Client: How does a nanobody grip a largely helical surface where greasy side chains lie among positively charged lysines? My target is the small ribosomal subunit protein bS16 from Gammaproteobacteria.

Target: MLNIKLSKIGRKNKISYRIVVASSKSSKNSKFIEKIGFFNPFDKKNQFNININRFIYWKKCGSKISNRVKFIINKFHYLK

Starting nanobody: QVQLQESGGGLVQAGGSLRLSCAASGSSFRTYSFGWYRQAPGKQRELVAVIIGKRASYADSVKGRFTISRDNAKNTVYLQMDSLRPEDTAVYYCNAFLLFDDDDDYWGQGTQVTVSS

Computed backbone of the complex, before any changes:
């Protein structure tokens, strides 16, 4: 099963995230098929970006979208 | 629950323009996102353009030449295609979907676009 999820990067005081497509069978956080965006909560001028075309591609492949990714997309792309 | 019908395809010379229409009937049009896909013979279907709310996104191969739009009053989605090239020749399909829901994914029957050199 494929997932679209946040993958943590950086140190505990400056955590940022990649938005990645990964297999749910992989137990390693660094193992992913494709990076499709980022979420950097501490970068107020460039907090969020997603390649929407790649997101739609992987969604149509049957990927499960994590609730955190849904929340961020709603907050930054389609609610405001 | 949503039925889609494409129109506006045809034969056009390279450099020309066409406007495709996708008429939607059935359930609430405004809740759906829409995409245009195309499939040339022997190739996989590829995303050309998508509109989500008021935001549009395009494949690199058509950016600057194609424009997707929606008219909520007419329940219709458009693809304006300018500066057409022979490699744009394909069957074009309209797609309706919900961004976070896997169950609502609807397709039209397609309309042929042929661009002659």
């Amino acid at each position: 099963m494929l997932n679209i999820k946040l993958s943590k990067i950086g140190r505990k005081n400056k955590i940022s995230y990649r938005i990645v497509v990964a297999s749910s069978k992989s137990s390693k956080n660094s193992k992913f098929i494709e990076k499709i965006g980022f979420f950097n909560p501490f970068d107020k001028k460039n907090q969020f970006n997603i390649n929407i075309n790649r997101f739609i591609y992987w969604k149509k492949c049957g990927s499960k979208i994590s609730n955190r990714v849904k929340f961020i997309i709603n907050k930054f792309h389609y609610l405001k | 629950q949503v039925q889609l019908q494409e129109s506006g395809g045809g034969l056009v010379q390279a450099g020309g323009s066409l406007r495709l229409s996708c008429a939607a009937s059935g359930s609430s049009f405004r809740t759906y996102s829409f995409g245009w896909y195309r499939q040339a013979p022997g190739k996989q279907r590829e995303l050309v353009a998508v509109i989500i709310g008021k935001r549009a996104s395009y494949a690199d191969s058509v950016k600057g030449r194609f424009t997707i739009s929606r008219d909520n009053a007419k329940n219709t989605v458009y693809l304006q295609m300018d500066s057409l090239r022979p490699e744009d020749t394909a069957v074009y399909y309209c797609n309706a979907f919900l961004l976070f829901d896997d169950d609502d994914d609807y397709w039209g029957q397609g309309t042929q676009v042929t661009v002659s050199s």

Consultant: It has to cover nonpolar groups while leaving polar ones with partners or water. Every structure and outcome here is computed, and none is measured. Numbering runs sequentially along each chain, without an antibody scheme, and substitutions are always in the nanobody.

Client: Take asparagine 95 to serine with aspartate 102 to asparagine, both in CDR3.

Consultant: Asn95 hydrogen-bonds to target Lys60, and Asp102 grazes target Lys59. This mutant comes out behind the starting design in the prediction. Ser95 has no steady partner, Asn102 only brushes the target, and CDR2 loses hydrogen bonds to target Asn53 and His77. Serine may be too short, but either substitution could be responsible.

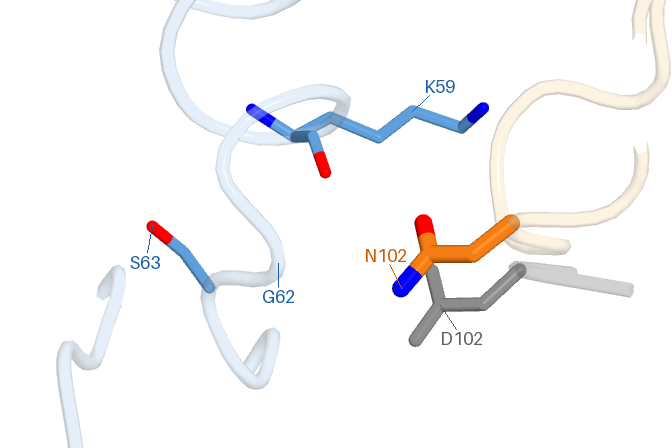
Aspartate 102 to asparagine, old side chain gray and new orange, with target Lys59, Gly62 and Ser63 in blue. Throughout, dashed lines are the polar contacts of just the one model drawn; the discussion ignores those that don't recur across predictions.

Client: What about aspartate 105 to tryptophan?

Consultant: This CDR3 aspartate forms a salt bridge with target Lys60. The modelled interaction gets much weaker, and no reliable binding arrangement emerges. A bulky, neutral ring is probably a poor replacement for the lysine's charge partner.

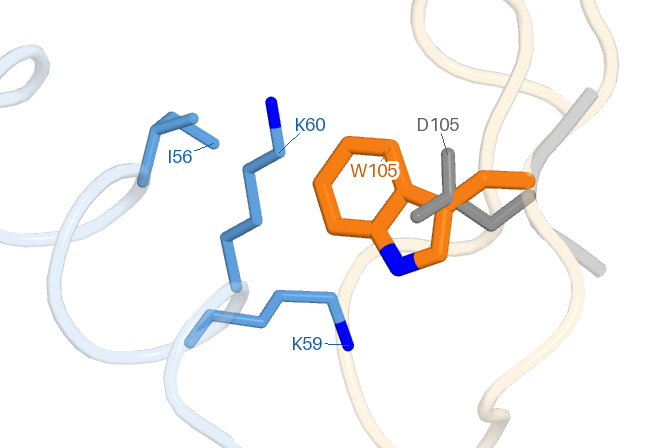
Aspartate 105 to tryptophan, with target Ile56, Lys59 and Lys60.

Client: And phenylalanine 100 to threonine?

Consultant: Phe100, in CDR3, rests against target Phe55, Lys70, Ile73 and Asn74. The substitution is expected to reduce affinity. Threonine keeps only Lys70 and Ile73, and the nanobody's Arg55 loses a hydrogen bond. A small, polar side chain likely covers this greasy patch poorly.

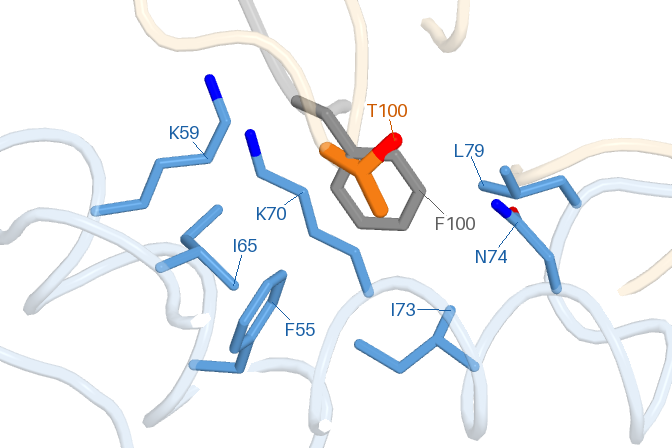
Phenylalanine 100 to threonine, with target Phe55, Lys70, Ile73 and Asn74.

Client: How does glycine 53 to arginine fare with leucine 98 to lysine?

Consultant: Gly53 in CDR2 has no lasting contact, while Leu98 in CDR3 bonds through its backbone to target Lys59. The pair comes out ahead in the prediction, so both are carried forward as the current lead. Arg53 hydrogen-bonds to the backbone of target Tyr78, Leu79 and Lys80, and Lys98 retains the backbone bond. Reaching the target's tail may help, though neither substitution is isolated.

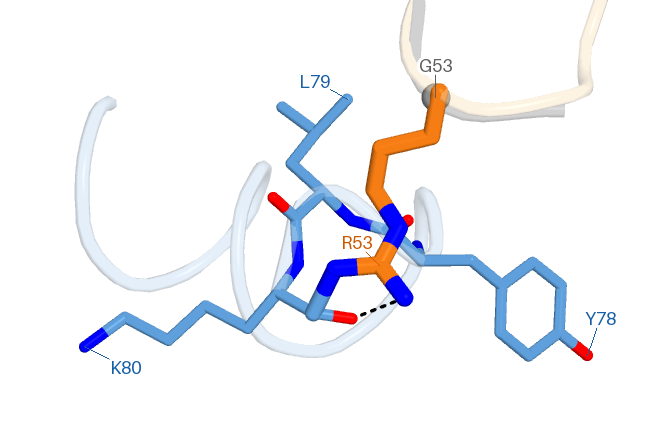
Glycine 53 to arginine, with target Tyr78, Leu79 and Lys80.

Client: Suppose we change lysine 98 to serine and leucine 99 to glutamine.

Consultant: Lys98 makes that backbone bond, and Leu99 lies against target Phe55. This falls far behind the current lead in the prediction, with no trustworthy placement. Serine could still offer its backbone, so I suspect the polar glutamine beside Phe55, but cannot separate their effects.

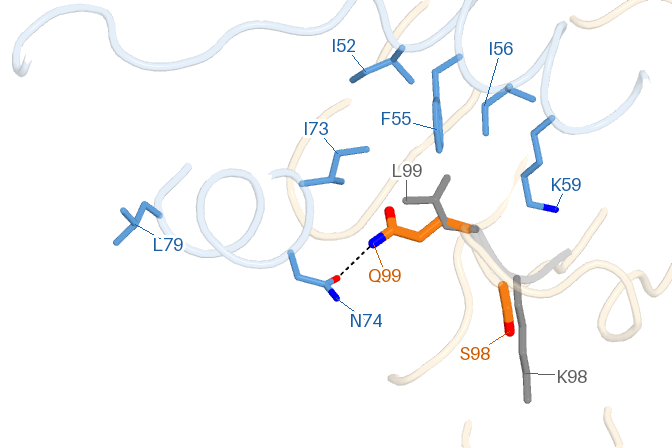
Lysine 98 to serine and leucine 99 to glutamine, with target Phe55, Ile56 and Lys59.

Client: What happens with arginine 55 to glycine plus phenylalanine 100 to histidine?

Consultant: In the current lead, CDR2's Arg55 leans on target His77 and Tyr78, while Phe100 covers the Phe55 patch. A large reduction in affinity is expected. Gly55 loses steady contact, His100 touches only target Lys70 and Asn74, and Arg53 drops its bond to target Tyr78. Lost packing at both positions plausibly contributes.

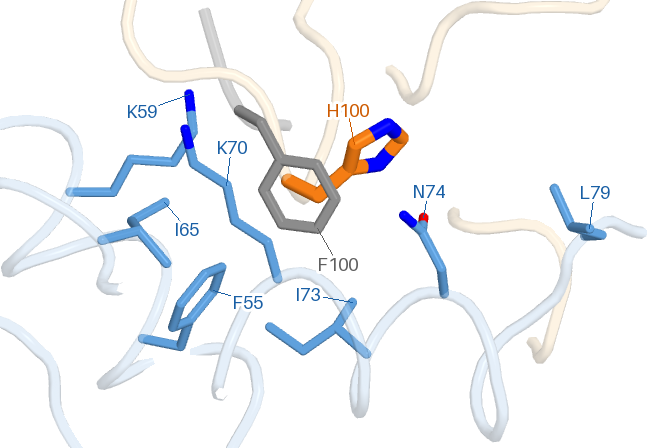
Phenylalanine 100 to histidine, with target Phe55, Lys70, Ile73 and Asn74.

Client: Consider serine 57 to threonine with aspartate 103 to glutamate.

Consultant: Ser57 in CDR2 hydrogen-bonds to target Asn53, whereas Asp103 in CDR3 has no regular partner. The modelled interaction becomes far weaker. Thr57 trades that bond for contact with target Ile52, and Glu103 stays unengaged. Asp102 gains a salt bridge to target Lys64, but Arg53 loses its Tyr78 bond. Threonine's extra methyl may disturb the fit, though glutamate cannot be cleared.

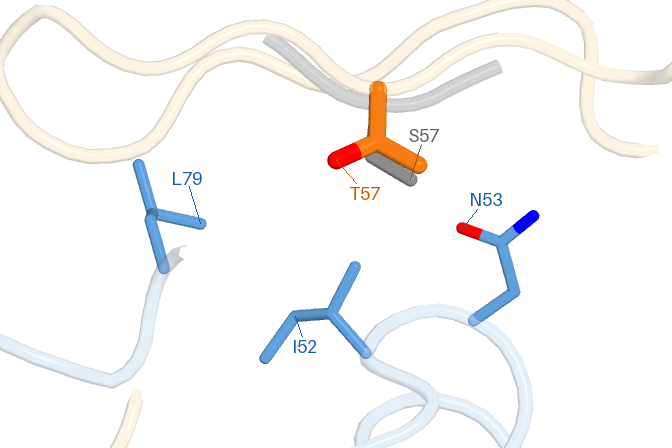
Serine 57 to threonine, with target Ile52, Asn53 and Leu79.

Client: And arginine 53 to lysine?

Consultant: Arg53 bonds to the backbone of the target's tail. Predicted affinity is essentially unchanged, and the current lead keeps arginine. Lysine simply rests on target Tyr78, which suggests those hydrogen bonds are dispensable and either long, positive side chain serves.

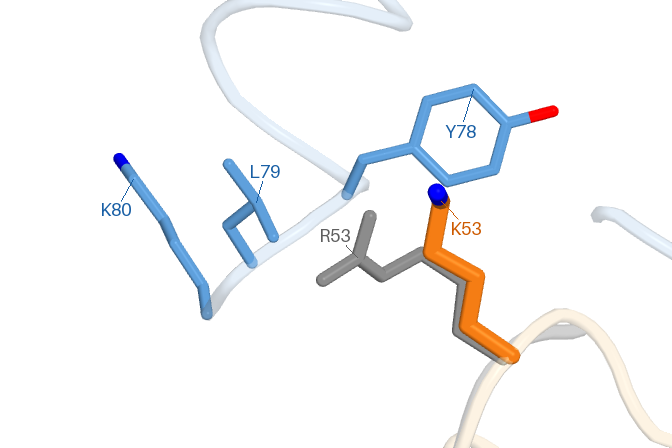
Arginine 53 to lysine, with target Tyr78, Leu79 and Lys80.

Client: What of aspartate 102 to isoleucine alongside aspartate 105 to asparagine?

Consultant: In the current lead, these form salt bridges with target Lys59 and Lys60, respectively. The prediction puts this mutant behind. Ile102 touches target Gly62, and Asn105 retains a hydrogen bond to Lys60. Neutral groups probably suit these lysines less well, although each substitution's share is unknown.

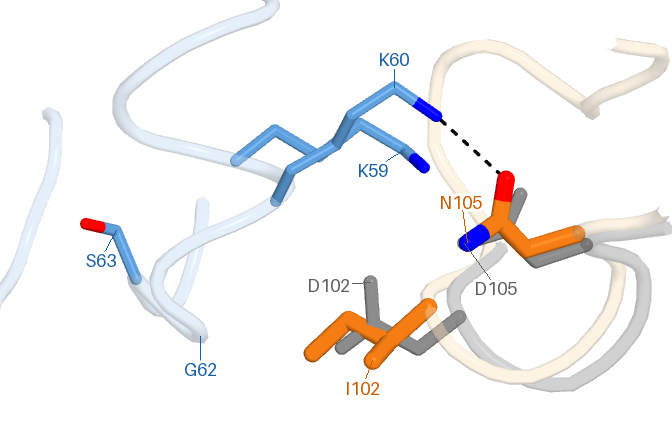
Aspartate 102 to isoleucine and aspartate 105 to asparagine, with target Lys59, Lys60 and Gly62.

Client: How about phenylalanine 97 to proline?

Consultant: Phe97, in CDR3, sits against target Ile56. Expected affinity drops sharply, and the complex cannot be modelled with confidence. Proline removes the aromatic surface and constrains the backbone, and either could upset the loop.

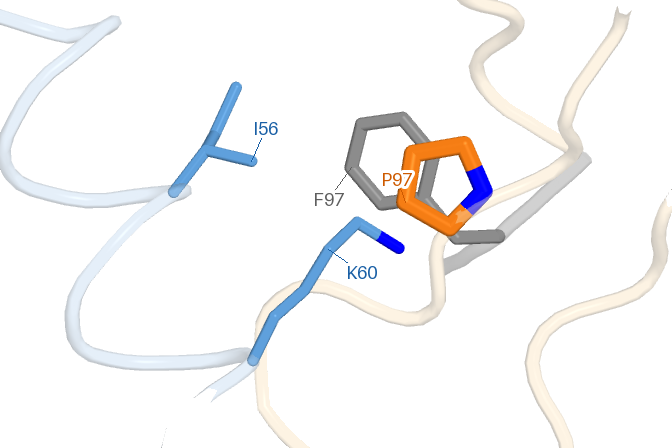
Phenylalanine 97 to proline, overlaid on the current lead's pose, with target Ile56 and Lys60.

Client: Take serine 57 to leucine together with phenylalanine 100 to aspartate.

Consultant: Ser57 bonds to target Asn53, and Phe100 contacts the patch around target Phe55 and Ile73. The modelled interaction weakens greatly, leaving no dependable arrangement. Leucine removes a hydroxyl and aspartate brings charge to a greasy surface, so either might be at fault.

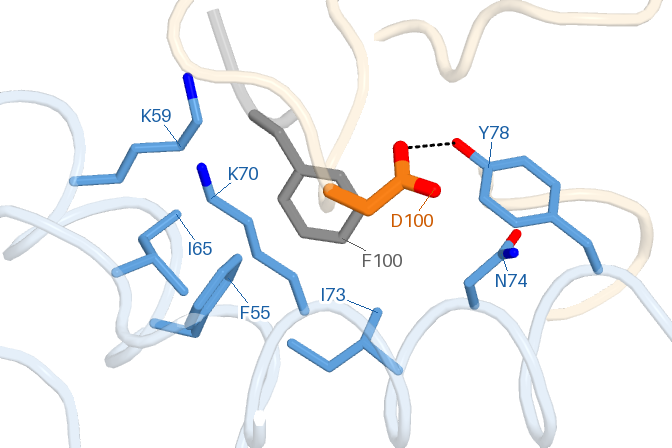
Phenylalanine 100 to aspartate, with target Phe55, Lys70, Ile73 and Asn74.

Client: What does phenylalanine 100 to tyrosine do?

Consultant: The original ring touches target Phe55, Lys70, Ile73 and Asn74. Tyrosine comes out behind in the prediction. It hydrogen-bonds to Asn74 and the Lys70 backbone, but leaves Phe55 and Ile73. The new bonds apparently fail to repay the lost nonpolar contact.

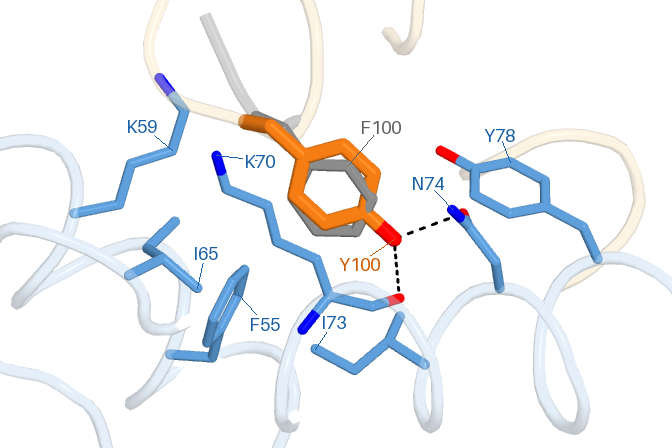
Phenylalanine 100 to tyrosine, with target Phe55, Lys70, Ile73 and Asn74.

Client: And arginine 55 to glutamine with aspartate 101 to tryptophan?

Consultant: Arg55 lies against target His77 and Tyr78, and CDR3's Asp101 bonds through its backbone to target Lys59. Together, the substitutions are expected to reduce affinity substantially. Gln55 touches and hydrogen-bonds to His77 but leaves Tyr78, while Trp101 keeps the backbone bond. These modest shifts do not explain so large a loss.

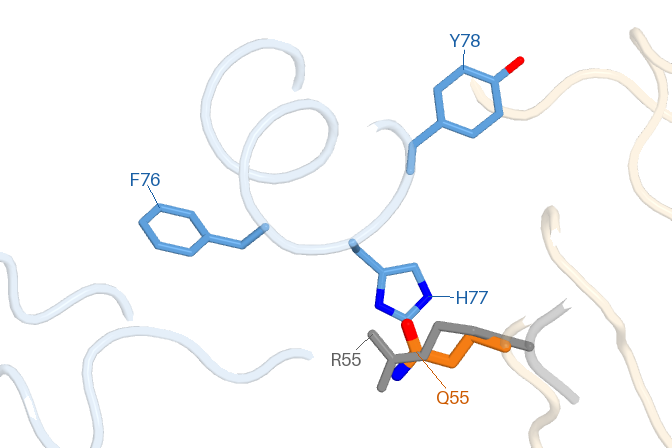
Arginine 55 to glutamine, with target Phe76, His77 and Tyr78.

Client: Where does asparagine 95 to arginine with aspartate 105 to threonine land?

Consultant: Both original residues engage target Lys60, by hydrogen bond and salt bridge respectively. The mutant lands far behind in the prediction, with its position on the target uncertain. Adding a positive charge while removing a negative one likely makes the lysine's surroundings inhospitable.

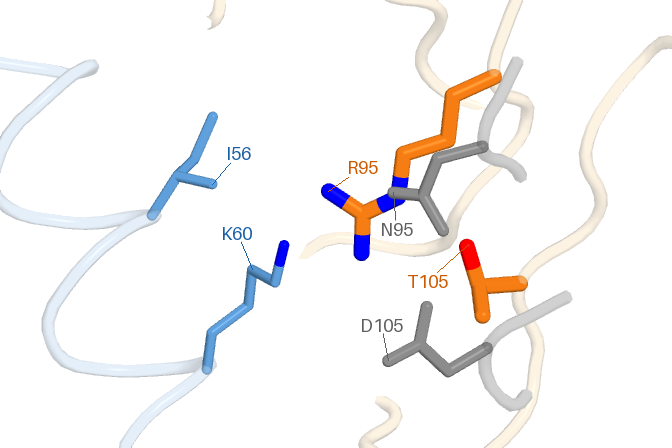
Asparagine 95 to arginine and aspartate 105 to threonine, with target Ile56 and Lys60.

Client: What about serine 57 to leucine alone?

Consultant: Serine supplies the hydrogen bond to target Asn53. The modelled interaction gets much weaker, and no convincing complex forms. As with threonine, added bulk and a lost bond may be the cause. Since leucine suffices for this result, its earlier pairing tells us little about Asp100.

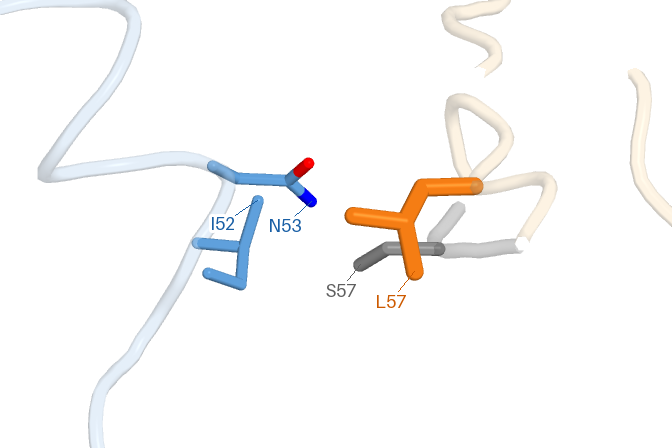
Serine 57 to leucine, with target Ile52 and Asn53.

Client: And phenylalanine 100 to leucine?

Consultant: Phe100 contacts target Phe55, Lys70, Ile73 and Asn74. Leucine is expected to enhance affinity, and it joins the current lead. It gives up Asn74 but keeps the rest. Leu99 now reaches target Ile52, and Arg55 touches target Lys80 and bonds to its backbone, while Arg53 loses its Tyr78 bond. The patch seems to want a well-fitting nonpolar group, with no need for a ring.

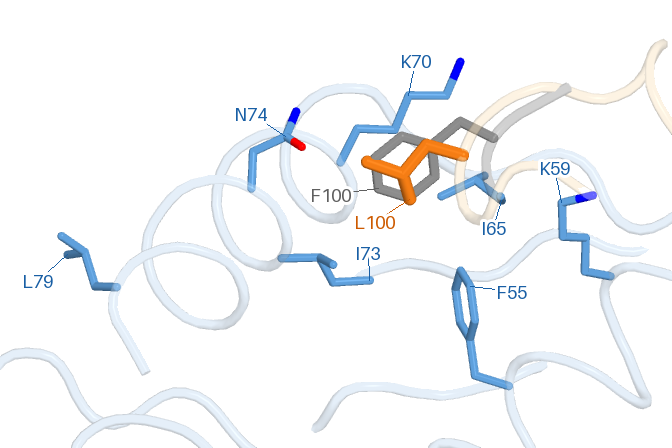
Phenylalanine 100 to leucine, with target Phe55, Lys70, Ile73 and Asn74.

Client: Which design is best overall?

Consultant: The one combining glycine 53 to arginine, leucine 98 to lysine and phenylalanine 100 to leucine. It comes out far ahead of the start in the prediction, with a confidently modelled interface.

Final nanobody: QVQLQESGGGLVQAGGSLRLSCAASGSSFRTYSFGWYRQAPGKQRELVAVIIRKRASYADSVKGRFTISRDNAKNTVYLQMDSLRPEDTAVYYCNAFKLLDDDDDYWGQGTQVTVSS

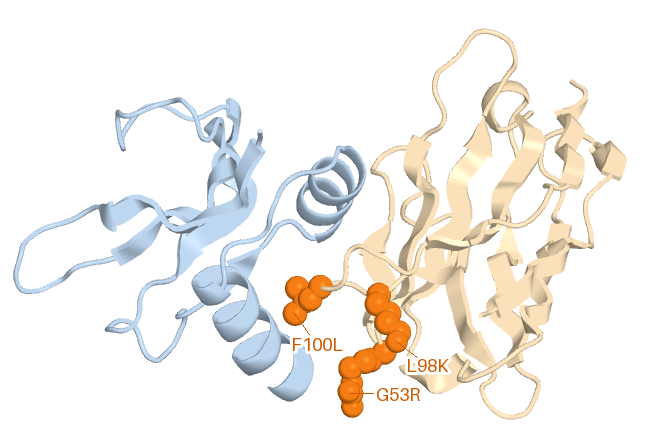
The whole final complex, target pale blue and nanobody pale orange, with side chains that differ from the start as orange spheres.

Client: So what does this target want from a binder?

Consultant: The predictions favor nonpolar cover for target Ile52, Phe55, Ile56 and Ile73, supplied chiefly by nanobody Phe97, Leu99 and Leu100. They favor acidic Asp105 and polar Asn95 around target Lys60, with Asp102 nearby and backbone bonds from positions 98 and 101 to target Lys59. Small Ser57 suits target Asn53. Arginine or lysine at 53, along with Arg55, suits the target's tail, though support for Arg55 comes from paired substitutions.

They disfavor polar groups at 100, bulk at 57, proline at 97 and removing negative charge near the target's lysines. Extra hydrogen bonds appear to be a poor trade when they cost nonpolar packing.